User: How can a minibinder cover a surface that mixes oily side chains with charged groups that prefer water? The target is a putative O-methyltransferase.

Target: MMGDPSQLQLIQLLLKATGAKKYLDIGVFTGCSVLAAALALPPDGKVVGLDDCEEYVDIGRPFWKEAGVEHKIDIRIGNALEILDCAIADGQANTFDFVFIDADKKSYDDYYERCLQLVRRNGLIAFDNVLWDGKVYDAEDKSPDTVAIRRMNEKLHKDTRVDISMLTVGDGLTLALRK

Starting binder: DRERRLRYRQFILFLQFLQAAHRGPDFDDDFEALKKFMKELAEEGFFSLTEEELMEIIERFRRAYRRRRR

The predicted pose of the binder on its target:
Amino acid sequence: MMGDPSQLQLIQLLLKATGAKKYLDIGVFTGCSVLAAALALPPDGKVVGLDDCEEYVDIGRPFWKEAGVEHKIDIRIGNALEILDCAIADGQANTFDFVFIDADKKSYDDYYERCLQLVRRNGLIAFDNVLWDGKVYDAEDKSPDTVAIRRMNEKLHKDTRVDISMLTVGDGLTLALRK
Amino acid sequence: DRERRLRYRQFILFLQFLQAAHRGPDFDDDFEALKKFMKELAEEGFFSLTEEELMEIIERFRRAYRRRRR
């Protein structure tokens, strides 16, 4: 039942290799990805995390503090789409280096469209769980989450605004580079 | 240093485990395994938090999990 560390290790490598300083995490939960990102960013790096459940986020804070990176982490509790829309309205377009999307699957497309505005040119948007335990390849699986992920994968494949690579690490990770 | 990097990796794995357990059907079984694993790590000095503090964090997670499943 242990999580797969290789996906977050890959993200840490990408943050370091690209010289990223500003990271957005949509779907924080207890903050494993937020912690991994904060550890990989330089001392002046910033992690912004969006989640609607403060109780789960608060579970992670002692570990972020113990690791010495809590000061890099800015958690915003609320409806993620509203927060993203506010960020765009506040002139934050093109300011994020890396975006990680790991929240409700049915909203992946809505998150993507906002993140395309927020991430800088040549920045990365990462989608977690894009294989959905292999269910995206089962045409008979019509469950809402599987359908949503399948549709997102099809859209990304055709989207000329990005260059993509789908990786089989963890439960699948698509990296989309904004042109 | 190397020991510190291993320690922070354990933090990430612990938080990933909570995420996986939340999404899976068998949380009660995983919860007991989690408690045992965390006690072993605390005994080995992987955390500056005490065993008592760690168990309280795990219990807070369990309570939040139970509320959210409804």

Expert: It needs to match the nonpolar shapes while leaving charges solvated or paired. Every structure and binding outcome here is computed by a prediction model, not measured.

User: Tell me whether L15I with Q19N leaves binding better or worse than our first reference, the starting design.

Expert: Neither; predicted binding looks about equal, so the reference stays. On the binder's first helix, L15 touches target T30, C32 and F63, whereas isoleucine keeps only C32. Binder N19 retains glutamine's contact with target F29 and adds a hydrogen bond to T30, perhaps offsetting the loss.

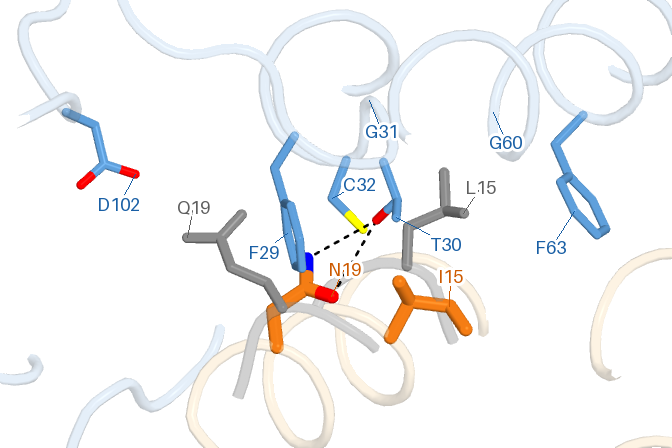
L15I and Q19N, with old side chains gray, new ones orange, and target residues including F29, T30 and C32 blue. These views use one predicted model apiece and draw its polar contacts as dashes; only those that persist from model to model count as bonds in the text.

User: Would dropping A20T with F47R mean missing a better binder?

Expert: No, drop it; predicted binding declines. In the reference, binder A20 grazes target M1, and the binder's loop residue F47 rests on target F63. The candidate has no reliable pose, but trading an aromatic contact for a charge may be costly.

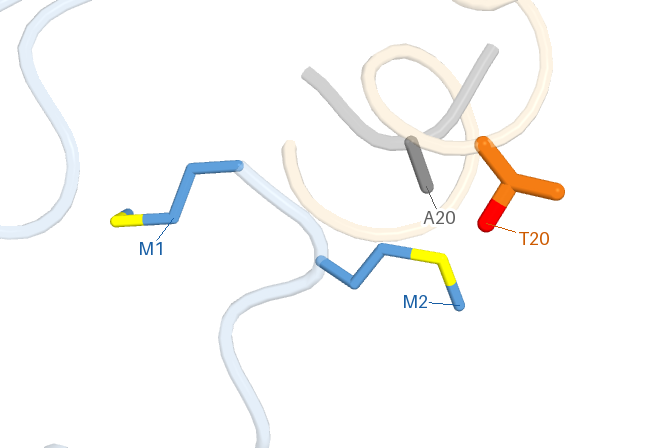
A20T beside target M1 and M2.

User: Does L15F with I57M sacrifice binding strength?

Expert: Yes, predicted strength falls, and neither is kept. Binder L15 and third-helix I57 both meet target F63 in the reference. Their replacements cannot be placed with confidence; a bulkier ring or a longer chain might fit poorly despite being nonpolar.

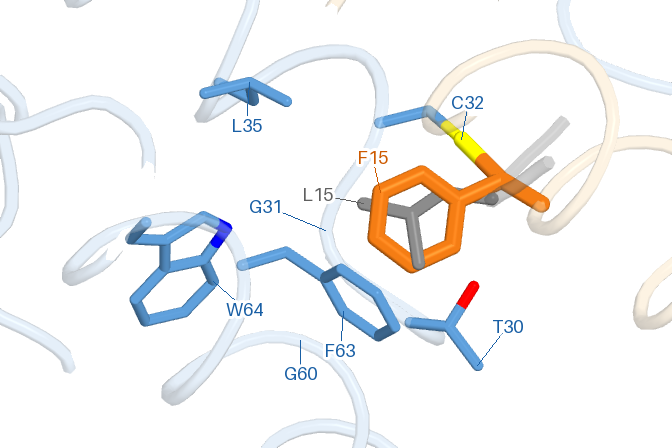
L15F among target T30, C32 and F63.

User: Assess whether F14R with S48N makes a better or a worse binder.

Expert: A far worse one in the prediction, so both are discarded. Binder F14 lies against target F63, while S48 in the binder's loop hydrogen-bonds to target E66. No dependable pose emerges, though burying arginine or lengthening the polar side chain could disrupt those interactions.

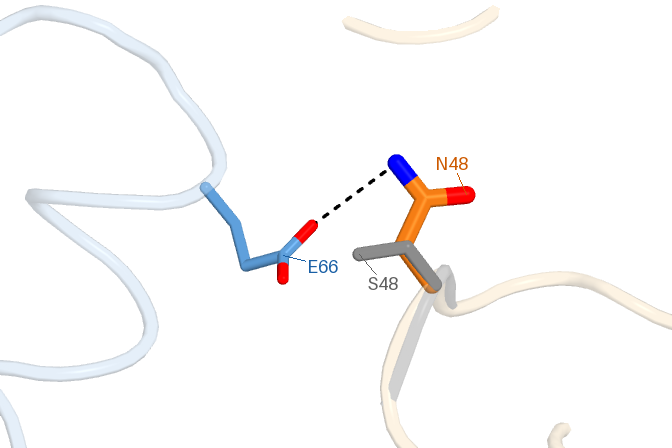
S48N beside target E66.

User: Does the candidate with F11L and A20I hold the target more tightly?

Expert: Seemingly not; its modelled grip stays similar, and the reference stands. On the binder's first helix, leucine at 11 keeps target E66 and A67 but loses F63. Binder I20 sits more fully against target M1, while binder F17 loses M1 and M2. Gains and losses may cancel.

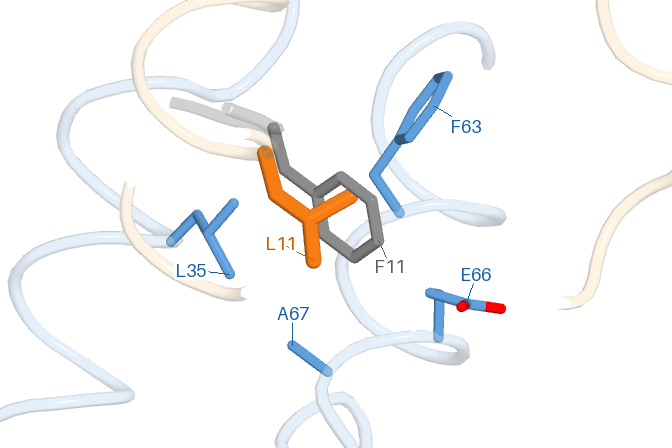
F11L near target F63, E66 and A67.

User: With I12H and I57V, would you call the binder stronger or weaker?

Expert: Much weaker, as predicted, so neither carries forward. Binder I12 normally nestles against target L35 and A36, and binder I57 against target P62 and F63. The new arrangement is uncertain; histidine may be too polar for its patch, and valine may leave a gap.

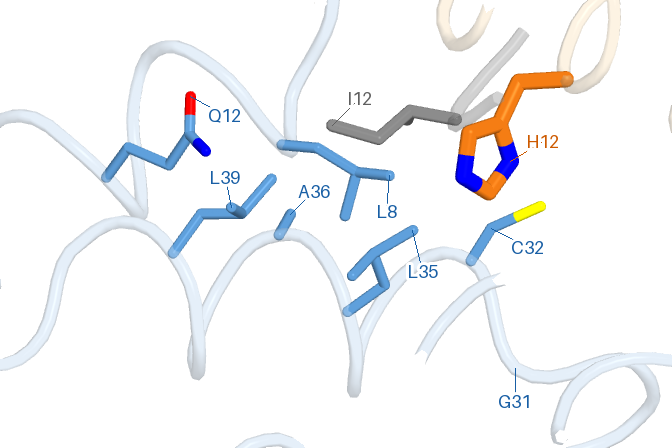
I12H near target L35 and A36.

User: Do L54R and F61L leave binding better or worse than the reference?

Expert: Far worse by prediction, and both are set aside. On the binder's third helix, L54 touches target F63, and F61 spans target F29, T30, Y56 and I59. Without a trustworthy pose, I can only infer that leucine covers less of that surface or that arginine suits its nonpolar neighbour poorly.

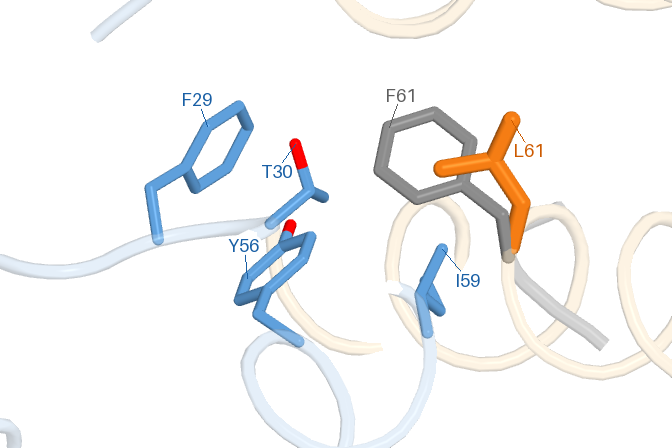
F61L with target F29, T30, Y56 and I59.

User: Would dropping R7K with Q19K mean missing a better binder?

Expert: Yes, keep it; predicted binding is far better, and this becomes the reference. Binder K19 preserves the contact with target F29 and adds salt bridges to target D102 and D128. Lysine's hydrocarbon stem can lie along a ring while its positive tip pairs with acids, which neutral glutamine cannot match. Binder position 7 goes from no stable contact to brushing target E66. K19 looks the likelier contributor, but the substitutions are not separated.

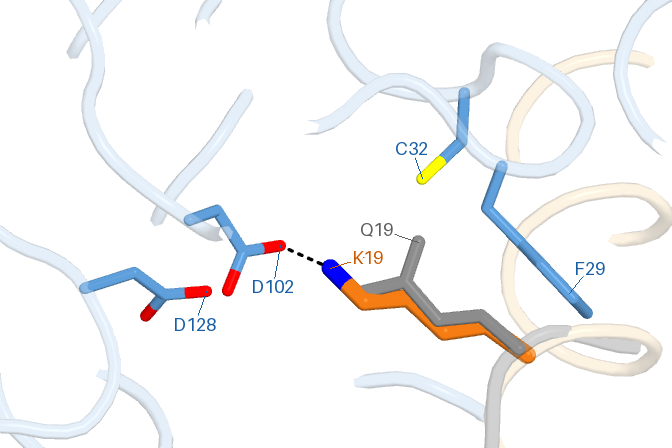
Q19K with target F29, D102 and D128.

User: Does D30T with Y65F sacrifice binding strength?

Expert: Yes, a great deal in the prediction, so the reference holds. On the binder's second helix, D30 touches target M1, and threonine loses that contact. Binder residue 65 only skims target Y56 with either ring. These small changes do not explain so large a decline.

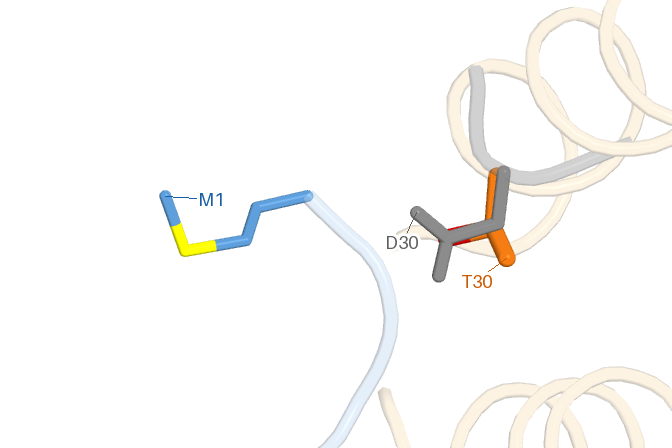
D30T beside target M1.

User: Assess whether I12R with Y65K gives a better or a worse binder.

Expert: A much worse predicted binder, and neither is adopted. The substitutions replace binder I12, which sits on target L35 and A36, and binder Y65, at the fringe of target Y56. The new contacts are unresolved. As with histidine, a polar group at 12 may suit that oily patch badly, though both candidates carry a second change.

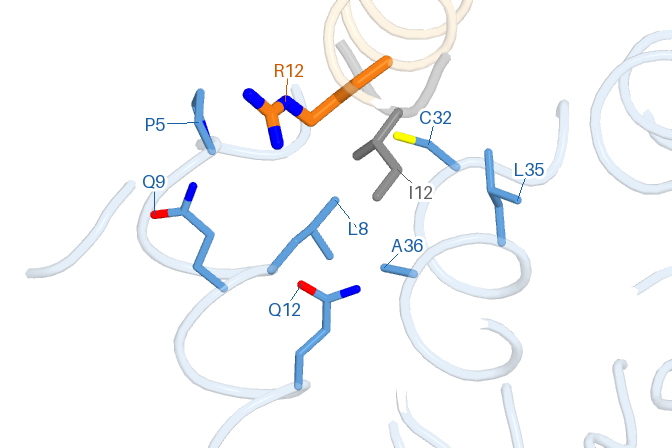
I12R near target L8, L35 and A36.

User: Does the candidate with K19V and H22Y hold on more tightly?

Expert: Seemingly not; its computed grip loosens sharply, so both are left behind. Binder V19 still touches target F29 but cannot form the salt bridges to D102 and D128. Binder H22 contacts target F29 and hydrogen-bonds to target Y56, whereas tyrosine finds no lasting partner. The whole pose shifts, so lost charge pairing may be only part of the cause.

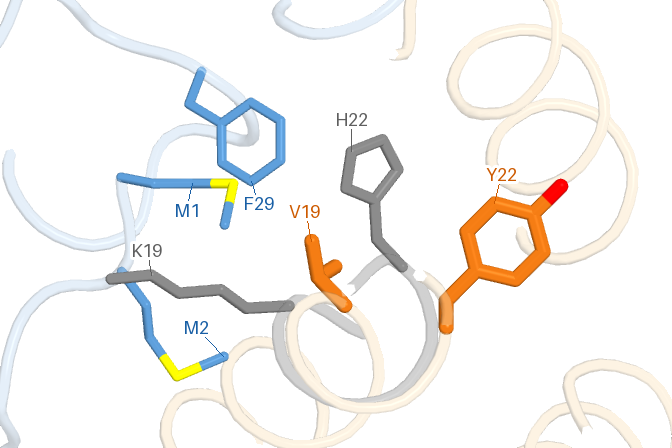
K19V and H22Y near target M1, M2 and F29, with the old binder laid onto the new pose.

User: With L18V and F47Y, is the binder stronger or weaker?

Expert: Far weaker in the model, leaving the reference unchanged. There, binder L18 meets target T30, and binder F47 meets target F63 and E66. The candidate's placement is unreliable, but valine may fall short, or tyrosine's hydroxyl may be awkward to bury.

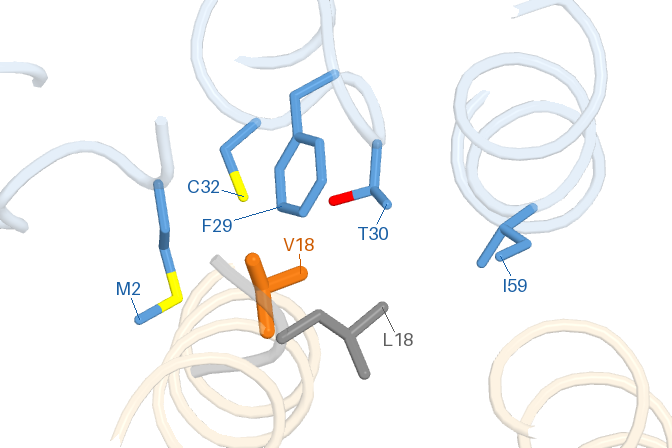
L18V near target F29, T30 and C32.

User: Tell me whether F14I with A64M leaves binding better or worse.

Expert: Much worse, by prediction, so neither stays. Binder I14 still touches target F63, and binder M64 adds target I59 to alanine's contacts with E55 and Y56. Elsewhere, binder L18 loses target T30 and binder F47 loses target F63. Disturbed packing may outweigh the added contact, but neither substitution can be singled out.

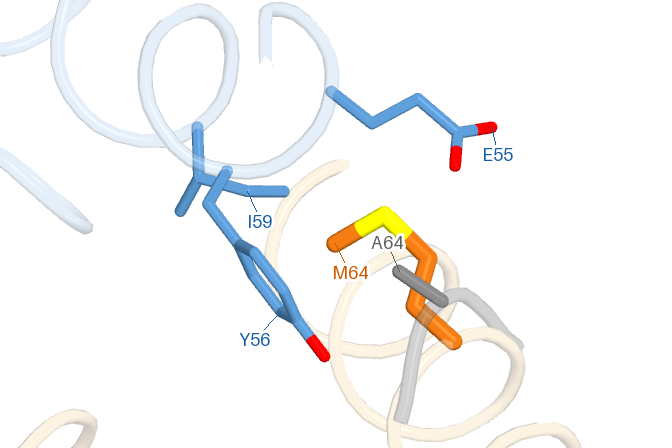
A64M with target E55, Y56 and I59.

User: Would dropping L15F with R68L mean missing a better binder?

Expert: No, drop it; predicted binding declines steeply. Binder F15 keeps leucine's partners, target C32 and F63. Near the end of the binder's third helix, leucine at 68 retains target Y56 but loses C53, and binder L18 again loses target T30. Both candidates containing L15F fare worse, suggesting without proving that the ring fits poorly.

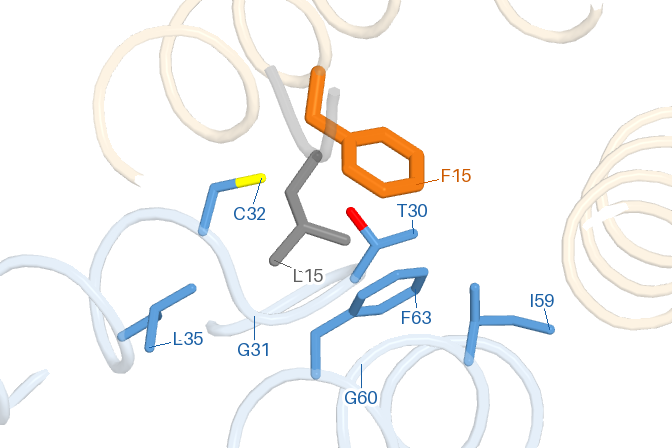
L15F among target C32, L35 and F63.

User: Does R2A with A64I sacrifice binding strength?

Expert: No, predicted strength improves, and this becomes the reference. Binder position 2 has no persistent target contact either way. Binder I64 keeps target E55 and Y56 and reaches I59, while binder R23 gains a hydrogen bond to target N129. Methionine also reaches target I59, so that contact alone guarantees nothing. Isoleucine's compact branching may fit better, or the accompanying substitutions may make the difference.

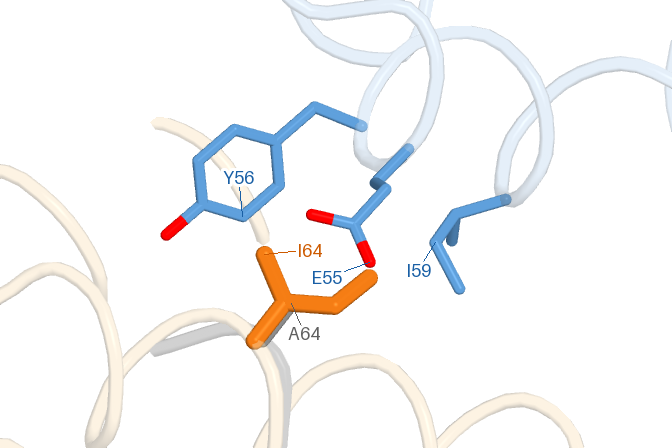
A64I with target E55, Y56 and I59.

User: Which design is best overall?

Expert: The one carrying R2A, R7K, Q19K and A64I. Its interface is modelled with confidence, and it is predicted to bind far better than the start.

Final binder: DAERRLKYRQFILFLQFLKAAHRGPDFDDDFEALKKFMKELAEEGFFSLTEEELMEIIERFRRIYRRRRR

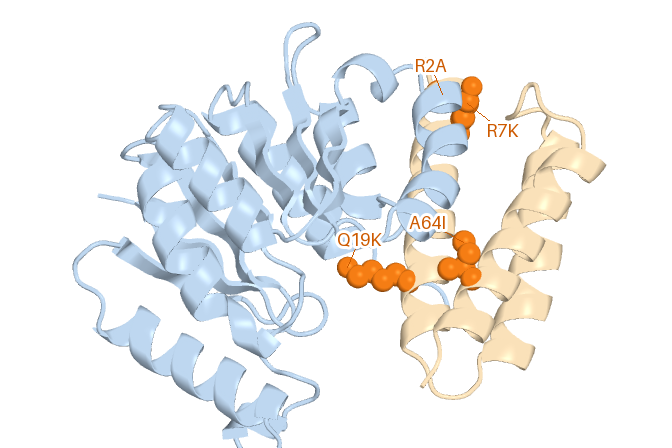
The final complex, with the target pale blue, the binder pale orange, and side chains that differ from the start as orange spheres.

User: What does this target want from a binder?

Expert: The predictions favor a closely fitted nonpolar centre with paired charges beside it. Aliphatic binder residues I12, L15 and L18 cover the patch around target T30, C32, L35 and A36. Aromatic binder residues F11, F14 and F47 surround target F63, while binder F61 and I64 cover target Y56 and I59.

They also favor a long, positive side chain at binder position 19, reaching target D102 and D128. Binder H22 stays against target F29 and Y56, and binder S48 hydrogen-bonds to target E66.

Since every substitution comes paired, the cautions are inferences: avoid polar or charged groups at binder positions 12, 14 and 47, a bulky ring at 15, smaller side chains at 18 and 61, and losing the charge at 19.